A tyrosine sits in a glycine- and proline-rich loop of the jmjC domain-containing protein 8-like from Saccostrea cucullata, offering a binder an aromatic ring with accessible backbone on either side.

The target: MTLHYKFQDGVDDSIFFLGASSSGVSFHKHADAWNRVIYGQKRWFLFPSTHTPPGGVYPGFTQMEWYDRIYPSLSGEDLPMECVQEAGEILYLPEGTYHGTINLGDTVAIGIQKKEASIETEKLFYK

The starting antibody Fv: VH: QVQLQQSGAELMKPGASVKISCKATGYDFDYQFIEWVKQRPGHGLEWIGEIDPDDGYAHYNEKFKGKATFTADKSSNTAYMQLSSLTSEDSAVYYCARPDDPDNEAMTYWGQGTSVTVSS VL: DIKMTQSPSSMYASLGERVTITCKASQDLFDLVNWFQQKPGKSPKTLIYRAEKLADGVPSRFSGSGSGQDYSLTISSLEYEDMGIYYCLQEFKPPRTFGSGTKLEIK

Predicted structure:
């Protein structure tokens, strides 16, 4: 089973992730992205772009701190969507999706984040 | 040093619109929300809403939907708030502010305020 | 919306006195509370963030405490420059909501 994937279109950033168990990335959002776990597992917490994660964007918590202190008390519409990404799986993140992660065990992943081909780039080429 | 510089005071007639600017310096404009706050004399502080300058997405306090509109210009590091259909209740000092940095080394920073006066 | 009930609305205190201002939230805020000071004609200034952390350049006589729904700002020994209006703000979720303010006067 092959664990590699590449966007063939647009300007993309390739990002290598290596994290110990319980490490992760705090809630944030960006352009379209793909994430493939090569080894280990990654737990995802997701919110739509219209729903700021409660306590997740602007208190300076790590994702594990948020999970320990805030997550157990969330209910109803404040609940994130969640999944556990297994090795070999690819997760697609639409632009603007709030997301944060926690590694389950030592985890290796590769992400591809689509960069906008900018109108400014086209203007520079048309002198 | 983080600074938020707002446009000057405005004297407006009822029914008009006004656009307040907030120019940011001393940090990466794209990485922080810009908050907008209203202060009327004797009424304390009210949160109007916020804008993410990276993608232009805005969250409004329901009370101000239809009254306030946020935009941001990444090329000039400037956020804008437009107030429409002005009434005397819109007479206030309006602040832009930057929330605390998630890395907790930064403090919330406030612009100097913009006074809007609506009179017949 | 999260309601922030701030008290007292105003108070008089003597120099050197210990002053405490409280905010009660309508739900748990997980310490995501800031305290601001506003002097006449000035923009608000952050004193305390995350309920208890002292902002840079703020005198050590200011402190924050509390958890859950109940938070306090304390001035251990009131000084003349401490006159002004004090606000709490919840930062747990939108809409971000302020307390109604506490006007602190000396004498």
């Amino acid at each position: 089973m092959t664990l590699h994937y590449k966007f063939q279109d647009g300007v993309d950033d390739s990002i290598f992730f290596l994290g110990a168990s319980s490490s992760g990335v705090s809630f944030h959002k960006h352009a379209d992205a793909w994430n493939r776990v090569i080894y280990g597992q990654k737990r995802w917490f997701l919110f739509p772009s219209t729903h700021t994660p409660p306590g997740g964007v602007y208190p300076g918590f790590t994702q594990m701190e948020w999970y320990d202190r805030i997550y157990p008390s969330l209910s109803g519409e404040d609940l994130p969507m969640e999944c556990v990404q297994e090795a070999g799986e690819i997760l697609y993140l639409p632009e603007g999706t709030y997301h944060g992660t926690i590694n389950l065990g030592d985890t290796v992943a590769i992400g591809i984040q689509k960069k906008e081909a900018s109108i400014e780039t086209e203007k520079l080429f048309y002198k | 040093q983080v600074q938020l510089q707002q446009s000057g005071a405005e004297l407006m007639k009822p029914g008009a619109s006004v656009k307040i600017s907030c120019k940011a310096t001393g940090y990466d404009f794209d990485y922080q929300f810009i908050e907008w706050v209203k202060q009327r004399p004797g009424h304390g502080l009210e949160w109007i809403g916020e804008i993410d300058p990276d993608d232009g997405y805005a969250h409004y306090n329901e009370k101000f939907k239809g009254k306030a509109t946020f935009t941001a210009d990444k090329s000039s590091n400037t956020a804008y708030m437009q107030l429409s259909s002005l009434t005397s209740e819109d007479s206030a000092v309006y602040y832009c502010a930057r929330p605390d940095d998630p890395d907790n080394e930064a403090m919330t920073y406030w612009g100097q305020g913009t006074s809007v006066t609506v009179s017949s | 919306d999260i309601k922030m009930t701030q008290s007292p609305s105003s108070m008089y205190a003597s120099l050197g006195e210990r002053v405490t201002i409280t905010c009660k939230a309508s739900q748990d805020l997980f310490d995501l509370v800031n305290w601001f000071q506003q002097k006449p004609g000035k923009s608000p200034k952050t004193l305390i963030y995350r309920a208890e952390k002292l902002a840079d350049g703020v005198p050590s006589r200011f402190s924050g405490s509390g958890s859950g729904q109940d938070y306090s700002l304390t001035i251990s020994s009131l000084e003349y420059e401490d006159m002004g209006i004090y606000y709490c703000l919840q930062e747990f979720k939108p809409p971000r909501t302020f307390g109604s303010g506490t006007k602190l006067e000396i004498k």

Antibody residues carry HC or LC, for heavy or light chain, and unprefixed residues belong to the target. Numbering is sequential along each chain. Every structure and binding effect here is computed, not measured.

At the start, that tyrosine, Y58, rests against HC F33 and HC P99. HC D52 and HC D55 pair with K29, while LC F30 and LC F92 cover a patch around I70.

## Candidate 1: HC 102 and LC 93

The variant with P to A at HC position 102 and K to D at LC position 93 is set against the start, and its predicted binding is far inferior. HC P102 had a backbone hydrogen bond with G60, and LC K93 a salt bridge with D78. An aspartate facing D78 may be repelled, but the variant cannot be placed reliably enough to tell. The start remains the running best.

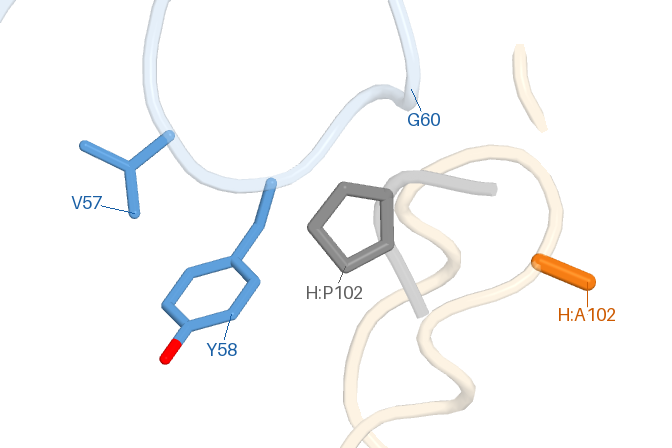
P to A at HC position 102, overlaid on the earlier pose near V57, Y58 and G60, with the old side chain gray, the new orange and the target blue. Throughout, dashed lines are the polar contacts of just the one model drawn; the text goes by what most predictions agree on, which may be fewer bonds.

## Candidate 2: LC 31 and LC 94

The mutations are D to E at LC position 31 and P to N at LC position 94, and honestly, the prediction looks like an improvement. LC E31 keeps the salt bridge to R69. LC N94 hydrogen-bonds to T52, where proline only rested, and HC H59 trades its bond to T52 for one to the S49 backbone. That polar rearrangement may explain the gain, though neither mutation is isolated. Both carry forward.

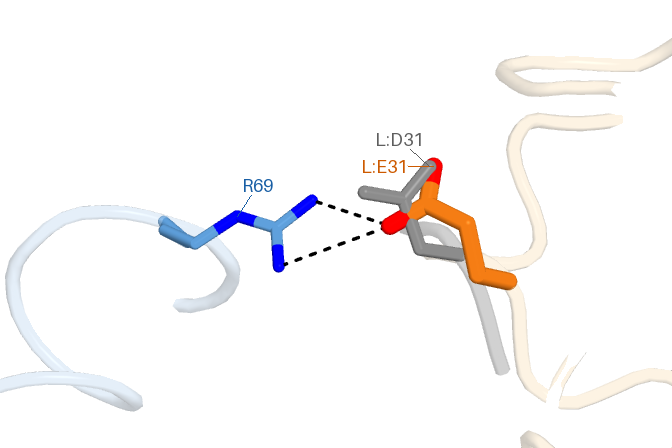
D to E at LC position 31, beside R69.

## Candidate 3: HC 55 and LC 31

With D to S at HC position 55 and E to G at LC position 31, this binder is predicted to grip the target far worse. HC S55 only grazes K29, where aspartate made a salt bridge, and LC G31 gives up the pairing with R69. Either loss could contribute, and the candidate is dropped.

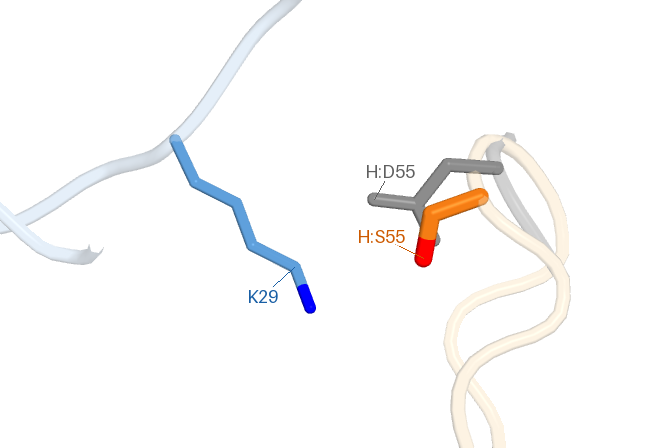
D to S at HC position 55, beside K29.

## Candidate 4: LC 92

Here is the call for F to Y at LC position 92: predicted binding is down. Both rings lie against P54, G55 and I70, and the backbone bond to G55 survives. The contacts don't explain the decline, though a hydroxyl may be costly in this nonpolar spot. Phenylalanine stays.

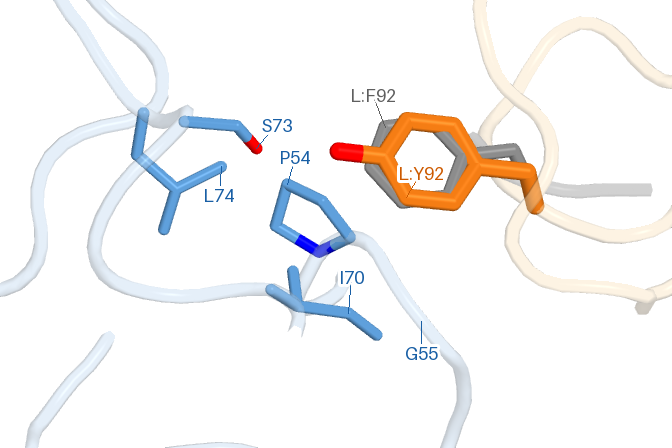
F to Y at LC position 92, among P54, G55, I70, S73 and L74.

## Candidate 5: HC 57

Set against the running best, Y to Q at HC position 57 gives superior predicted binding. Tyrosine leaned on S49 and G96, while glutamine keeps only S49, and HC P102 eases off Y58. A slimmer, flexible polar side chain may suit this serine and threonine loop better than a ring. The mutation is kept.

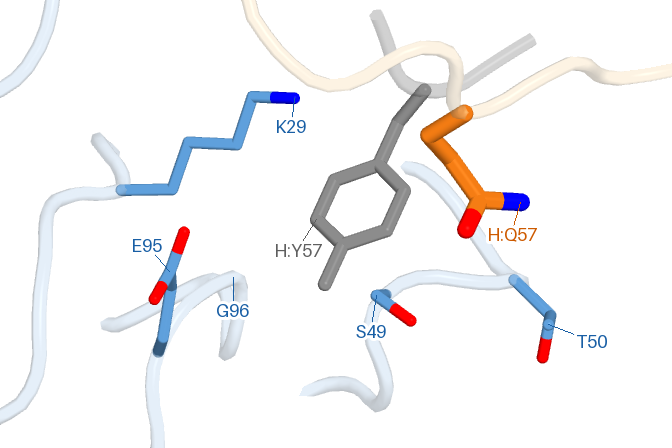
Y to Q at HC position 57, near S49, T50 and G96.

## Candidate 6: HC 104

In the prediction, N to L at HC position 104 honestly looks like a wash. Either side chain merely brushes Y58, so leucine seems to find little to bury itself against. The running best is unchanged.

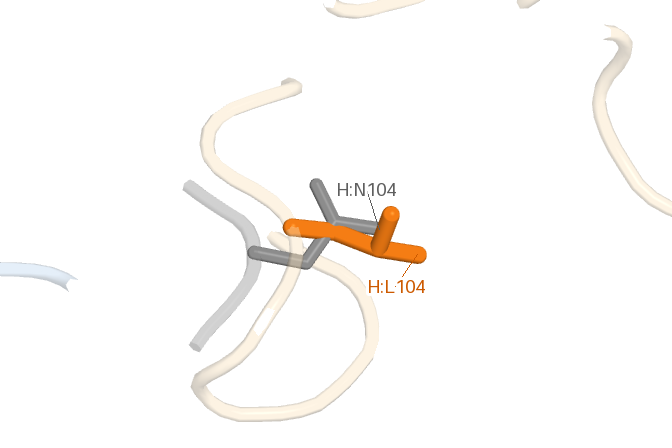
N to L at HC position 104, with no target residue close enough to draw.

## Candidate 7: LC 52

With E to D at LC position 52, the modelled grip is about the same. The charge is preserved, and neither residue has a stable partner on the target. A new contact between HC Y31 and K123 brings no evident benefit, and glutamate stays.

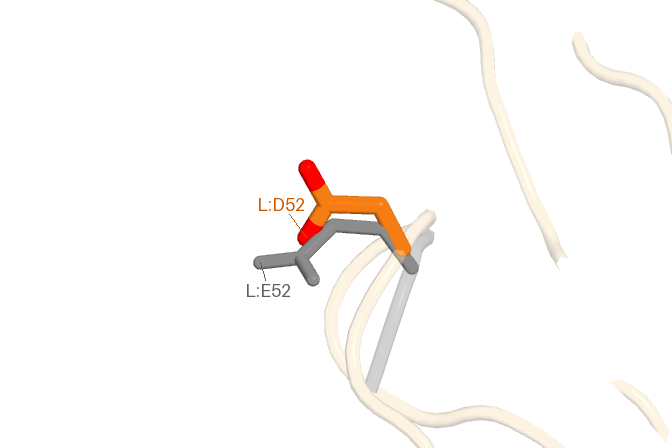
E to D at LC position 52, with no target residue in range.

## Candidate 8: HC 103 and LC 31

Here is the call for D to N at HC position 103 plus E to G at LC position 31: computed binding is up. HC D103 only skimmed P59, whereas HC N103 hydrogen-bonds to the Y58 backbone. An amide can donate a hydrogen bond where a carboxylate cannot, which plausibly helps, although the mutations are not separated.

LC G31 again gives up R69, so that salt bridge looks dispensable, and suspicion for candidate 3 falls on HC position 55. Both mutations join the running best.

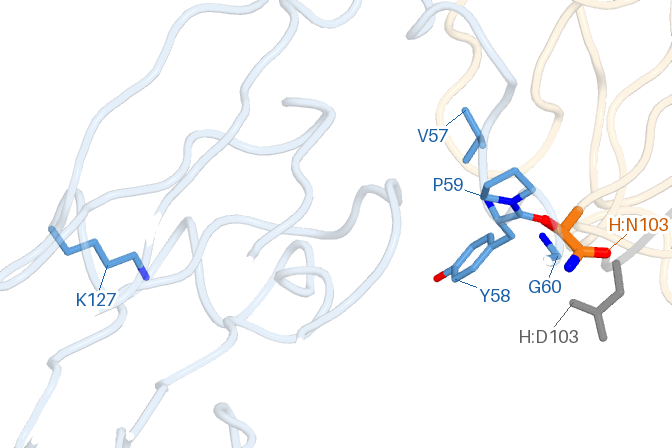
D to N at HC position 103, along V57, Y58, P59 and G60.

## Candidate 9: HC 33 and HC 101

Combining F to Y at HC position 33 with D to E at HC position 101 gives predicted binding inferior to the running best. HC F33 by now only grazes K29 and Y98, and tyrosine adds a hydrogen bond to Y98. Neither acid at HC position 101 engages the target. Elsewhere, LC R50 loses its bond to the P59 backbone, perhaps offsetting the new one. Neither mutation is kept.

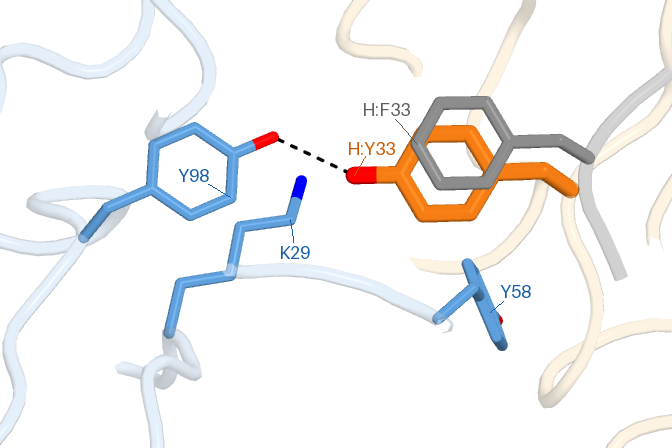
F to Y at HC position 33, near K29, Y58 and Y98.

## Candidate 10: HC 55 and HC 102

Next come D to N at HC position 55 and P to A at HC position 102, and honestly, the prediction looks like a big step backward. Neutral HC N55 loses the K29 salt bridge, and HC A102 loses proline's light touch on V57 and Y58. The whole pose shifts. As in candidate 3, the missing charge is a suspect, but removing proline may also loosen its loop. Both are discarded.

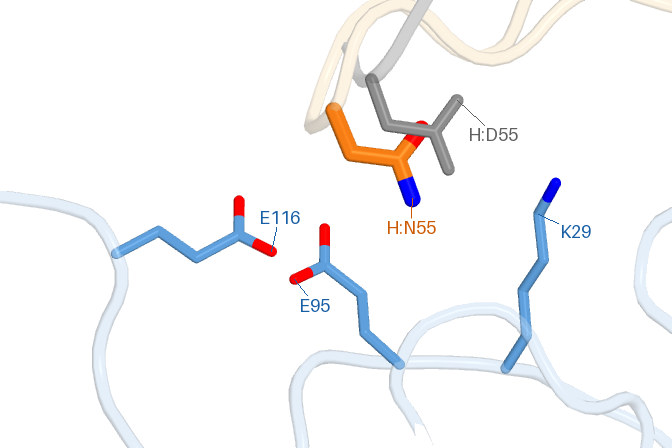
D to N at HC position 55, near K29, E95 and E116.

## Candidate 11: HC 33 and HC 106

With F to Y at HC position 33 and A to S at HC position 106, the binder is expected to grip worse. HC position 106 holds no lasting contact either way. HC Y33 again bonds to Y98 while LC R50 lets go of P59, and this time HC H59 also pulls away from T52 and Y98. The tyrosine may be disturbing the interface, though it is not tested alone. The running best stands.

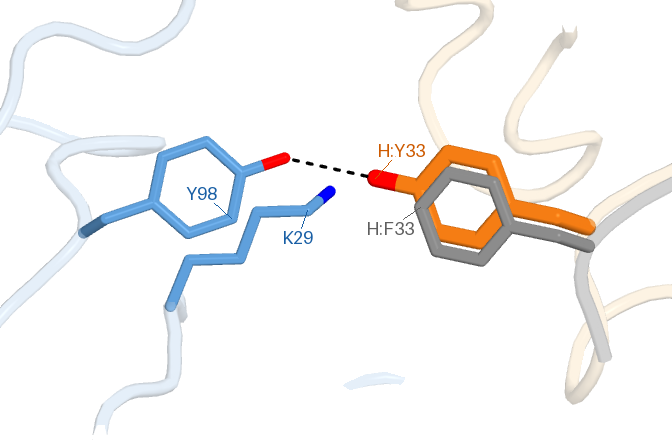
F to Y at HC position 33, with K29 and Y98.

## Candidate 12: LC 30

The call for F to L at LC position 30: predicted binding is sharply down. The ring lay across R69 and I70 on a target helix. Leucine keeps I70 and makes a backbone hydrogen bond with R69, but LC L32 and LC F92 stop nestling against G55, and LC R50 releases P59. The broad ring probably helps seat the light chain, and it stays.

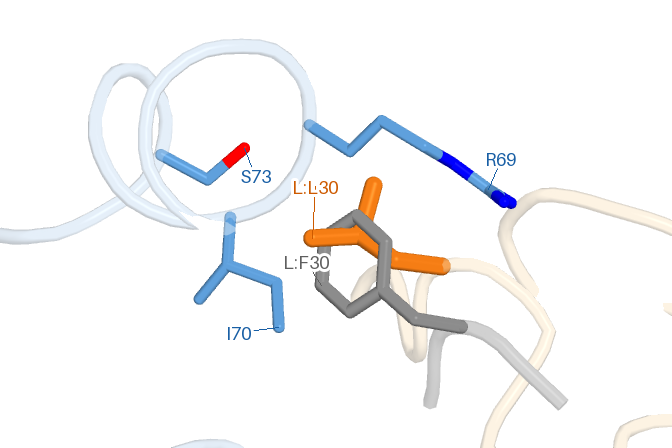
F to L at LC position 30, beside R69, I70 and S73.

## Candidate 13: HC 52 and LC 50

The variant with D to K at HC position 52 and R to H at LC position 50 is set against the running best, and its computed binding is far inferior. HC D52 paired with K29, and LC R50 reached the P59 backbone. No trustworthy pose emerges, so repulsion between lysines and histidine's shorter reach are only plausible causes. Neither mutation survives.

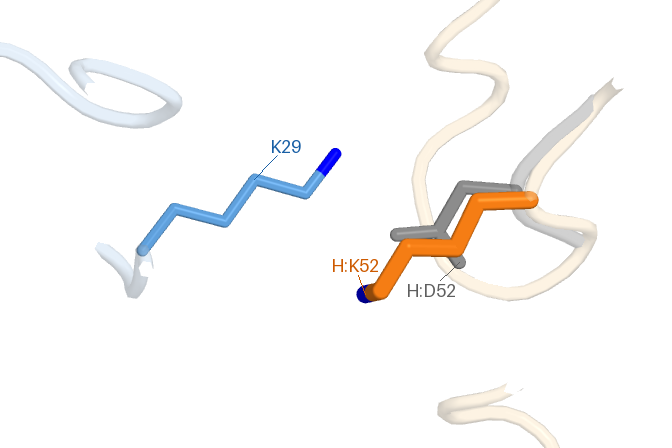
D to K at HC position 52, overlaid on the earlier pose beside K29.

## Candidate 14: HC 101

Honestly, D to E at HC position 101 looks like a step backward in the prediction. Neither acid holds on to the target, and a new contact between LC L32 and F61 doesn't explain the loss. The longer side chain might alter the loop's shape. Aspartate stays, and candidate 9 cannot be blamed on its tyrosine alone.

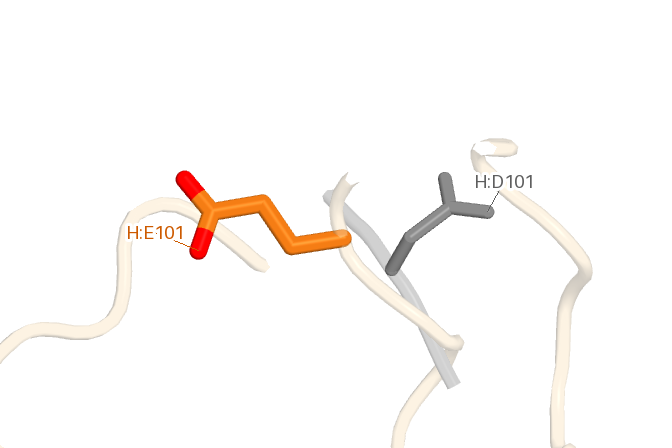
D to E at HC position 101, with no target residue near enough to show.

## Candidate 15: HC 59 and LC 93

With H to S at HC position 59 and K to L at LC position 93, the predicted grip is far worse. HC H59 bonded to the S49 backbone and lay against T50, T52 and Y98, whereas serine scarcely reaches T52. LC L93 still touches P54 and D78 but cannot form the salt bridge, and LC N94 loses its bond to T52. Lost packing and lost charge may both matter, and the candidate is set aside.

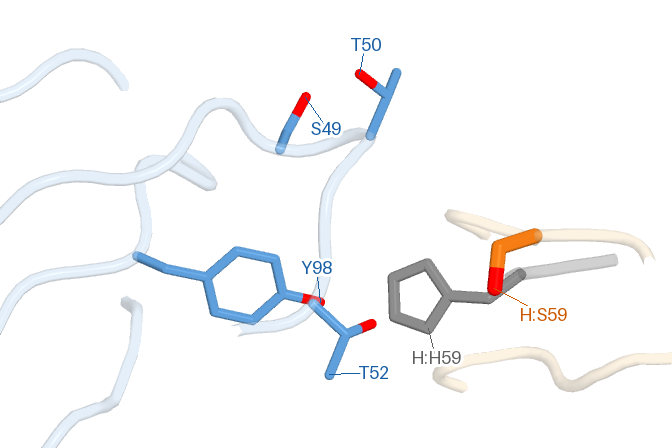
H to S at HC position 59, among S49, T50, T52 and Y98.

## What this target wants

Candidate 8 is the overall best, with far better predicted binding than the start. It carries Y to Q at HC position 57, D to N at HC position 103, D to G at LC position 31 and P to N at LC position 94.

Its sequence: VH: QVQLQQSGAELMKPGASVKISCKATGYDFDYQFIEWVKQRPGHGLEWIGEIDPDDGQAHYNEKFKGKATFTADKSSNTAYMQLSSLTSEDSAVYYCARPDDPNNEAMTYWGQGTSVTVSS VL: DIKMTQSPSSMYASLGERVTITCKASQDLFGLVNWFQQKPGKSPKTLIYRAEKLADGVPSRFSGSGSGQDYSLTISSLEYEDMGIYYCLQEFKNPRTFGSGTKLEIK

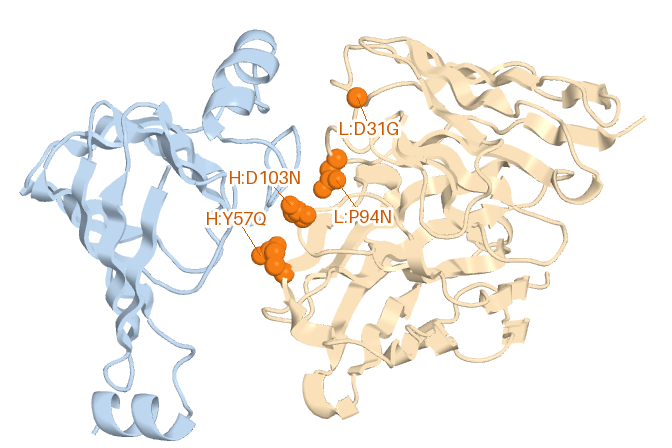
The final complex, with the target pale blue, the binder pale orange and side chains that differ from the start as orange spheres.

The predictions favor acids at HC positions 52 and 55 around K29, and a lysine at LC position 93 facing D78, while a salt bridge to R69 appears optional. They favor phenylalanines at LC positions 30 and 92 over the I70 patch. Along S49 to T52 they prefer the polar set of HC Q57, HC H59 and LC N94, and along the Y58 and P59 backbone, hydrogen bond donors such as HC N103 and LC R50.

The clearest things to avoid, each tested alone, are leucine at LC position 30, tyrosine at LC position 92 and glutamate at HC position 101. Paired mutations also argue, less directly, against removing the charges facing K29 or D78, shrinking HC H59, replacing HC P102 or adding a hydroxyl to HC F33.